# Interface variants of a minibinder against a TfoX C-terminal domain-containing protein

The starting design is a 92-residue helical minibinder, modelled against a TfoX C-terminal domain-containing protein from Bacillota. It meets the target through its first and fourth helices and a few loop residues.

Starting design: SLSLEELLEAFARLAVEAIKELFGGIPFNEEEVLKLLRRVYEAYRRGDREEMERLYDEIMKVLAKGNGIDEEDIREAKESLRGIAMDLARAL

Target sequence: MIMNRKDLNLVALLTTLPNIGPTLAKQLQAVAITTPEQLKSTGSKVAFTAIKKANPHACIQLLYSLQGAIENCAYPQLSPETREDLKQFFRSLL

Structure prediction before any mutation:
Amino acid sequence: MIMNRKDLNLVALLTTLPNIGPTLAKQLQAVAITTPEQLKSTGSKVAFTAIKKANPHACIQLLYSLQGAIENCAYPQLSPETREDLKQFFRSLL
Amino acid sequence: SLSLEELLEAFARLAVEAIKELFGGIPFNEEEVLKLLRRVYEAYRRGDREEMERLYDEIMKVLAKGNGIDEEDIREAKESLRGIAMDLARAL
């Protein structure tokens, strides 16, 4: 996908969130999630499902990154309960 | 058509970029992973699946280093790595 100036501005907005670098921001944009507010309202599970449908090899670390971004924390700071919930969800997609 | 060296380079460079996409941008030693990925493609060309699996394990050690990937998650991450590597190798 050739990025234009508008797309670059949207990528920069998402990268203000923790765990979200340019690569993950582009993946979110490809599934029509372009702002931090959209990611938070969509939720990590729905966003990840869309990304994994487009890229079936998406791994659980990506899901952790999305949830950490929503919680405004680095993903290693996710609670054990949250990690276990996300693991069970990830496995249900396999 | 591409020479073997050109195929090794293409595979390794494309695979590193794919790893960045799948792992949410975790930092890792790219040169070390590139070297291991070249060896994966060589093993693929020989049909040496056991060597490919050993190399995937080595790559996972590099990716996990300093990144807090727990042991339970390494297995699923390795499956993602295997899947990308095979898709790229078949495409080349």
């Amino acid at each position: 996908m050739i990025m234009n100036r508008k797309d670059l501005n949207l990528v920069a907005l998402l990268t203000t969130l923790p765990n979200i670098g340019p690569t993950l921001a582009k993946q979110l944009q490809a599934v029509a999630i372009t702002t931090p507010e959209q990611l938070k309202s969509t939720g990590s599970k729905v966003a990840f499902t869309a990304i994994k449908k487009a890229n079936p090899h998406a791994c659980i670390q990506l899901l952790y990154s999305l949830q950490g971004a929503i919680e405004n924390c680095a993903y290693p700071q996710l609670s054990p309960e949250t990690r276990e919930d996300l693991k069970q969800f990830f496995r249900s997609l396999l | 058509s591409l020479s073997l060296e050109e195929l090794l380079e293409a595979f390794a460079r494309l695979a590193v970029e794919a790893i960045k996409e799948l792992f949410g941008g975790i930092p890792f030693n790219e040169e070390e992973v590139l070297k291991l990925l070249r060896r994966v493609y060589e093993a693929y060309r020989r049909g040496d699946r056991e060597e490919m699996e050993r190399l995937y394990d080595e790559i996972m050690k590099v990716l996990a280093k300093g990144n807090g990937i727990d042991e339970e998650d390494i297995r699923e991450a390795k499956e993602s790595l295997r899947g990308i590597a095979m898709d790229l190798a078949r495409a080349l």

On binder helix 1, E21 rests against target T23 and Q27, L22 lies on H57 and shares a backbone hydrogen bond with C59, and F23 touches C59 and Q61. Binder helix 4 runs from target R91 and F90, met by E72 and E76, to the target loop carrying H57, met by S80, G83, I84 and D87. From the binder's loops, I26 touches target Y75, I69 touches Q61, and D70 forms a salt bridge with K87.

Every structure and effect on binding reported here comes from computation, not experiment. Each round modifies the current lead, initially the starting design, and is compared with it.

## Helices 1 and 4 on the target surface

Round 1 tries E76I, and predicted binding holds steady. Binder E76, on helix 4, lies against target F90. Isoleucine keeps that contact and adds target I60, while binder D73 loses its own contact with I60. The gain and loss may offset each other, and the replacement is not kept.

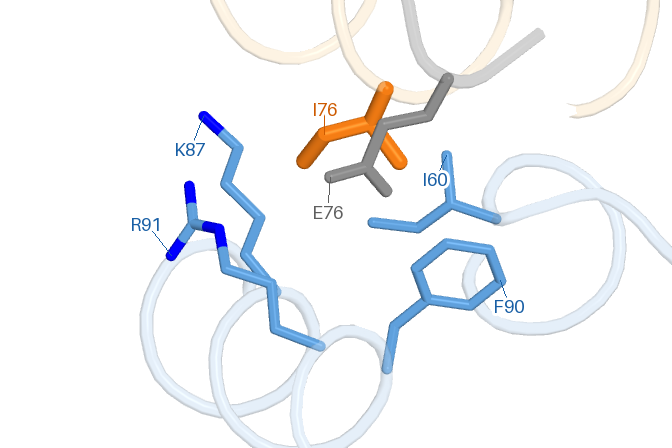
Binder replacement E76I, with the old side chain in gray, the new one in orange, and target I60, K87, F90 and R91 in blue. The close-ups each come from a single predicted structure, whose polar contacts are dashed; the text goes by what most predictions agree on, which may be fewer bonds.

Round 2 makes the replacement E21D, leaving the modelled hold on the target neither tighter nor looser. The shorter acid on helix 1 still touches target T23 but loses its packing and backbone hydrogen bond with Q27. The backbone bond between binder L22 and target C59 also disappears. The contacts do not explain why these losses are tolerated, and E21 stays.

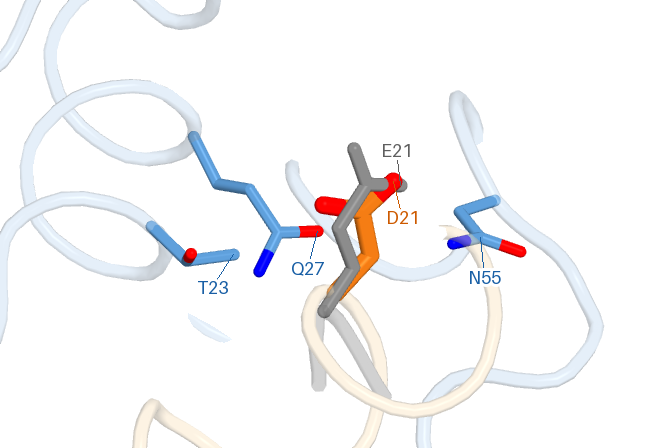
Binder E21D beside target T23, Q27 and N55.

In round 3, S80L seems to hurt predicted binding. The small serine on helix 4 hydrogen-bonds to the backbone of target H57. Leucine cannot make that bond and may be too bulky so near the loop, although the variant cannot be placed reliably enough to show this. It is set aside.

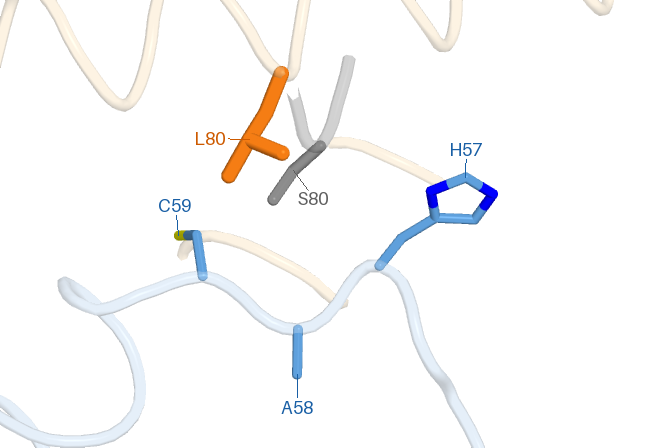
Binder S80L with target H57, A58 and C59.

In round 4, E76M renders the binder neither more nor less potent in computed binding. Methionine lies against target F90 as glutamate does and gains no new partner. Removing the charge here thus appears insufficient on its own, and the current lead is unchanged.

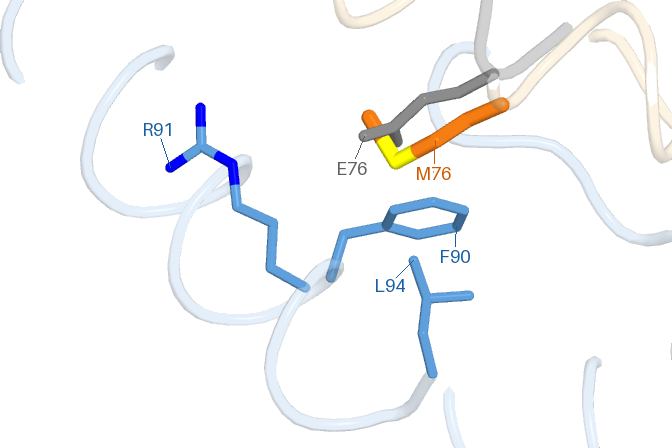
Binder E76M near target F90, R91 and L94.

In the presence of S80D, in round 5, modelled binding appears diminished. No dependable bound arrangement emerges for this variant. Aspartate is polar, but it is larger than serine, charged, and normally unable to donate a side-chain hydrogen bond. Together with the leucine result, this suggests that the backbone of target H57 suits a small hydroxyl partner, and S80 is retained.

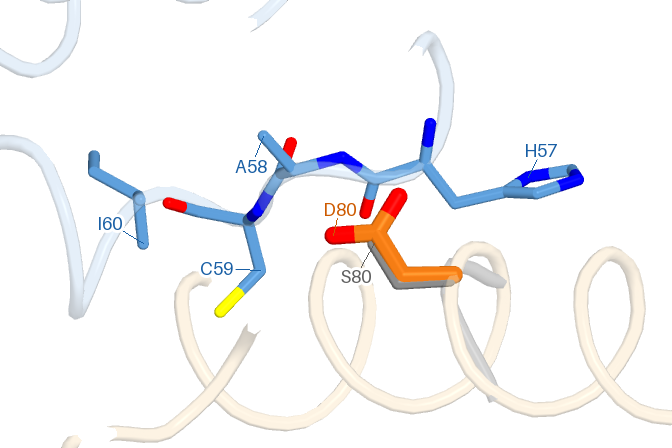
Binder S80D, laid onto the earlier design's pose, with target H57, A58, C59 and I60.

## Helix 4, from target R91 to H57

When the binder carries E76V and D87L, in round 6, it is expected to bind less strongly. In the current lead, E76 touches target F90 and D87 hydrogen-bonds to target H57. Leucine cannot supply that bond, and valine is a relatively poor helix former. Either could matter, but the variant's position on the target is uncertain, and both replacements are dropped.

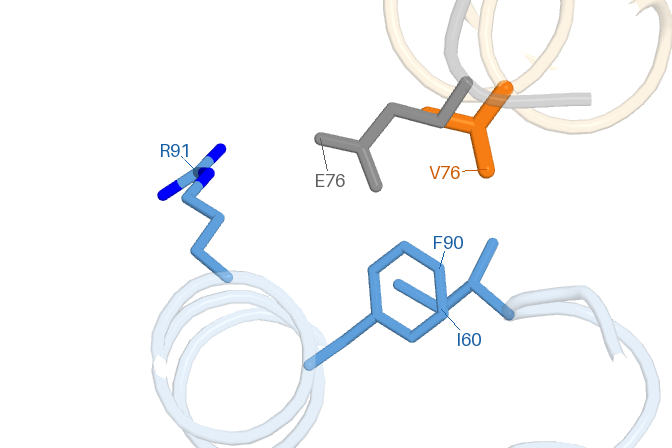
Binder E76V with target I60, F90 and R91.

Round 7 tries E72I with D87I, and predicted binding drops. The pair removes the acids that form a salt bridge with target R91 and a hydrogen bond with target H57, respectively. Losing polar anchors at both ends of the helix 4 contact is a plausible cause, though the modelled complex is too uncertain to interpret. The starting design remains the current lead.

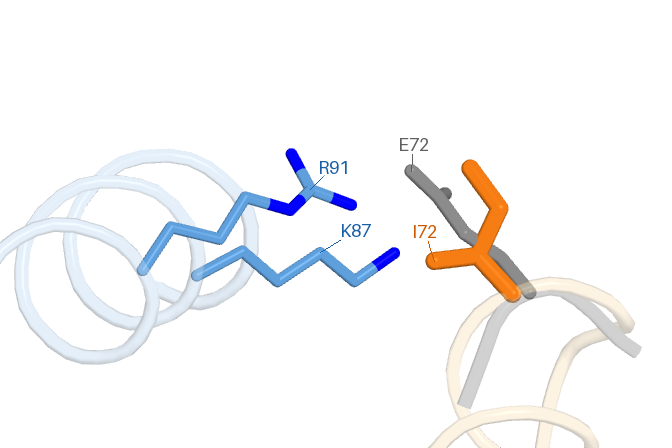
Binder E72I beside target K87 and R91.

Round 8 combines E76F with I84M, and the modelled hold on the target becomes far tighter. Where glutamate touches only target F90, phenylalanine spans the nonpolar patch of I60, F90 and L94. Methionine at binder position 84 keeps the contact with target H57, and binder S80 gains one with C59. Fuller coverage of the patch and a more flexible side chain against H57 could each contribute, but the round does not separate them. Both replacements enter the current lead.

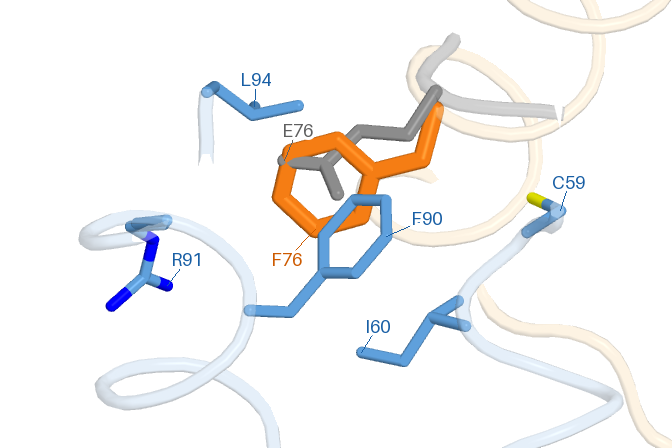
Binder E76F with target C59, I60, F90, R91 and L94.

## Around the target's H57 loop

In round 9, E21L with M84V seems to hurt predicted binding severely. Binder L21 preserves the contact with target T23 and the backbone hydrogen bond to Q27, and also packs against Q27. Binder V84 still touches H57, and L22 gains target A58. These contacts do not account for the decline, which might reflect the lost charge or the shorter, branched side chain beside H57. Neither replacement is kept.

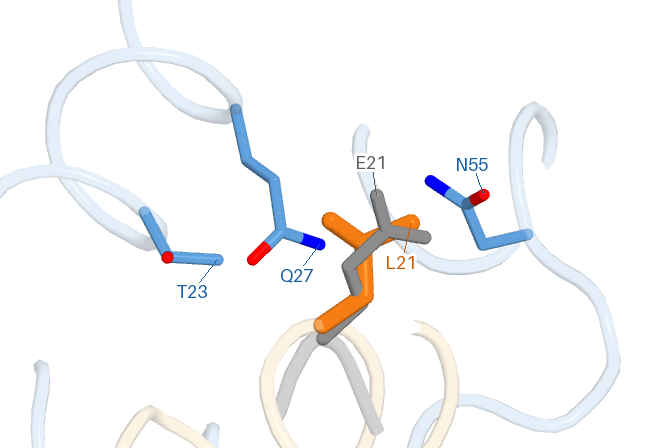
Binder E21L near target T23, Q27 and N55.

In round 10, L22F renders the binder less potent in computed binding. The ring retains leucine's contact with target H57 and adds N55 and A58, with the backbone bond to C59 intact. However, neighbouring binder F23 loses target Q61. The larger residue may disturb the seating of helix 1, and L22 stays.

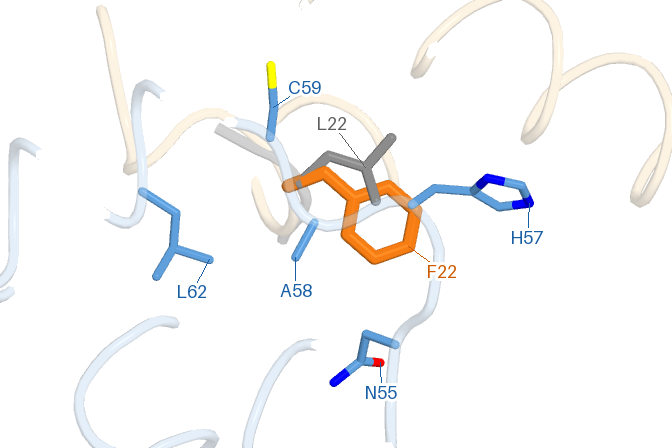
Binder L22F with target N55, H57, A58, C59 and L62.

In the presence of A77G, in round 11, modelled binding appears enhanced. This helix 4 position only grazes target C59 with either residue, so the contacts offer no explanation. Removing the methyl group may let the helix settle more comfortably against the loop, despite glycine's usual cost to helix stability. G77 is carried forward.

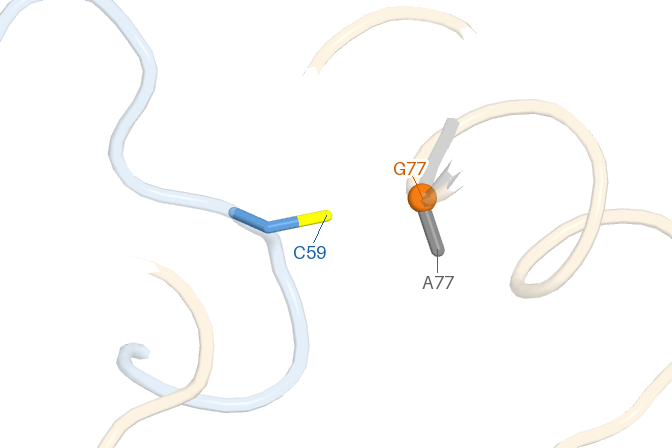
Binder A77G beside target C59.

## Helix 4 and the binder's loops

If the binder is given E72Y, as in round 12, it is expected to bind far less strongly. In the current lead, E72 forms salt bridges with both target K87 and R91, whereas tyrosine merely rests against R91. This single replacement suggests that packing cannot substitute for a negative charge opposite the basic pair. E72 is retained.

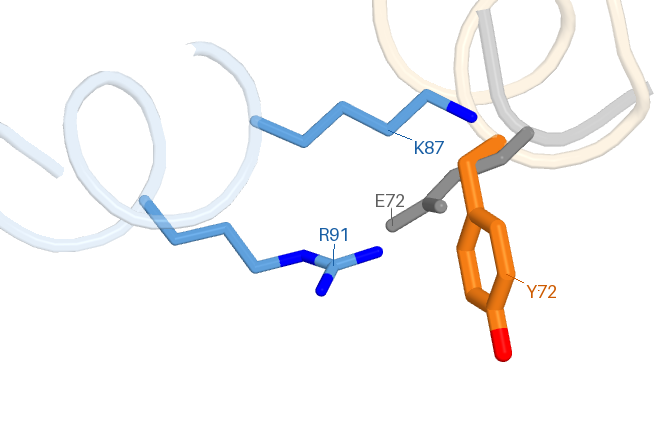
Binder E72Y with target K87 and R91.

Round 13 tries I69W, and predicted binding rises. In the loop before helix 4, tryptophan maintains isoleucine's contact with target Q61 and adds a hydrogen bond to Y75. Binder D73 also gains a backbone hydrogen bond to Q61 while losing contact with I60. The indole probably suits this site because it offers both a broad surface and a hydrogen-bond donor. W69 joins the current lead.

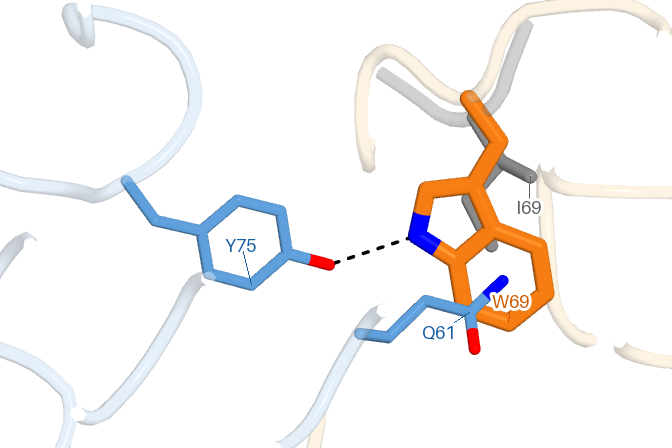
Binder I69W near target Q61 and Y75.

Round 14 pairs G77S with D87G, and the modelled hold on the target loosens. Binder S77 gains a hydrogen bond to target Q61 and K20 now touches T23, but G87 gives up the bond to H57 and has no persistent partner. That loss, a more flexible helix, or renewed bulk at position 77 could outweigh the gains. The pair is discarded.

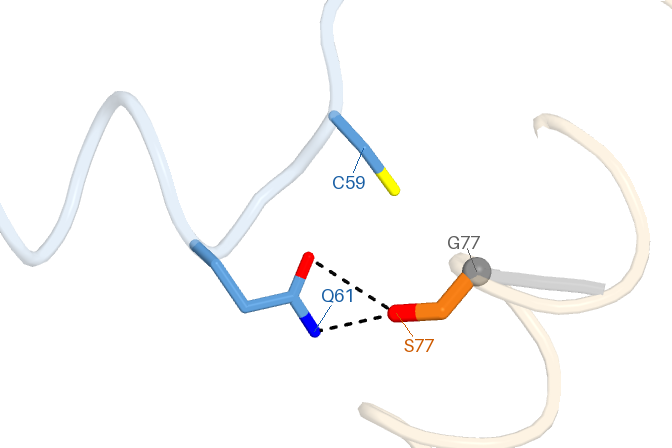
Binder G77S with target C59 and Q61.

In round 15, I26L with S80I seems to hurt predicted binding greatly. Binder loop residue 26 touches target Y75 before and after. Binder I80 lies against H57 and C59 but lacks serine's hydrogen bond to the H57 backbone, and E21 no longer packs against target Q27. The earlier results at position 80 make S80I the likelier cause, although I26L is not tested alone. Neither is carried forward.

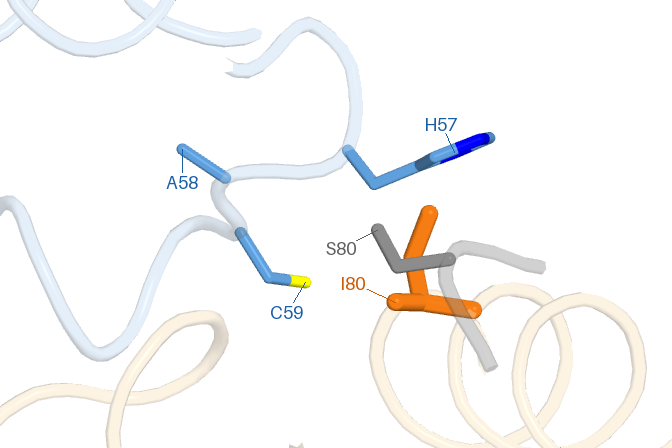
Binder S80I beside target H57, A58 and C59.

In round 16, F76L leaves the binder about equally potent in computed binding. Leucine keeps target I60 and F90 but does not reach L94. Neither the aromatic ring nor the L94 contact therefore appears essential in this background. The current lead keeps F76.

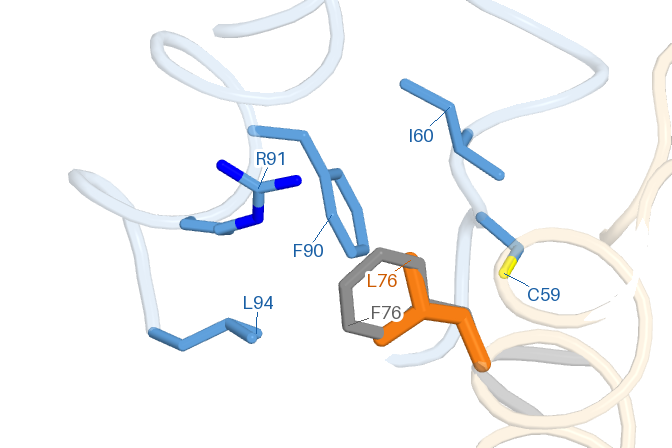
Binder F76L with target C59, I60, F90, R91 and L94.

## The interface as a whole

The best design overall is that of round 13. It carries I69W, E76F, A77G and I84M, has a confidently modelled interface, and is predicted to bind far better than the starting design.

Final design: SLSLEELLEAFARLAVEAIKELFGGIPFNEEEVLKLLRRVYEAYRRGDREEMERLYDEIMKVLAKGNGWDEEDIRFGKESLRGMAMDLARAL

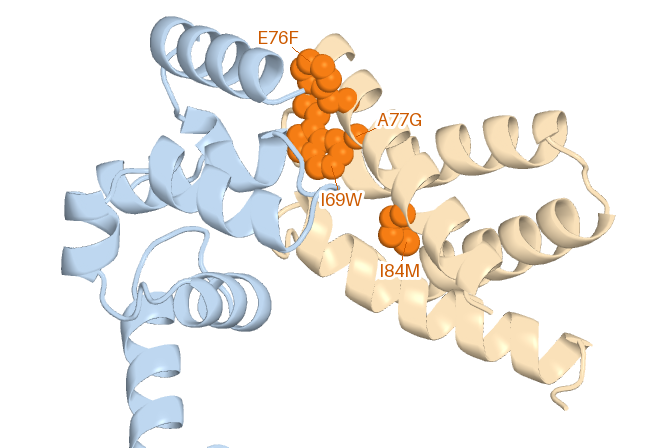
The final complex, with the target in pale blue, the binder in pale orange, and side chains that differ from the start as orange spheres.

The predictions favor a binder whose helix 4 matches the changing chemistry of the target surface. Opposite target K87 and R91 they favor an acid at position 72, accompanied in the model by D70. Over target I60 and F90, phenylalanine or leucine serves at position 76, although isoleucine or methionine alone brings no gain to the starting design. Along the target's H57 loop they favor glycine at 77 and a small, hydrogen-bonding serine at 80. Methionine at 84 and aspartate at 87 are also favored, on evidence from paired replacements only.

Elsewhere on the binder, the predictions favor tryptophan at 69, reaching target Q61 and Y75, and leucine over phenylalanine at 22, while position 21 accepts either acid. They argue against enlarging S80, removing the charge of E72 or giving up the D87 hydrogen bond. Extra nonpolar contact with this target is not expected to make up for losing those polar partners.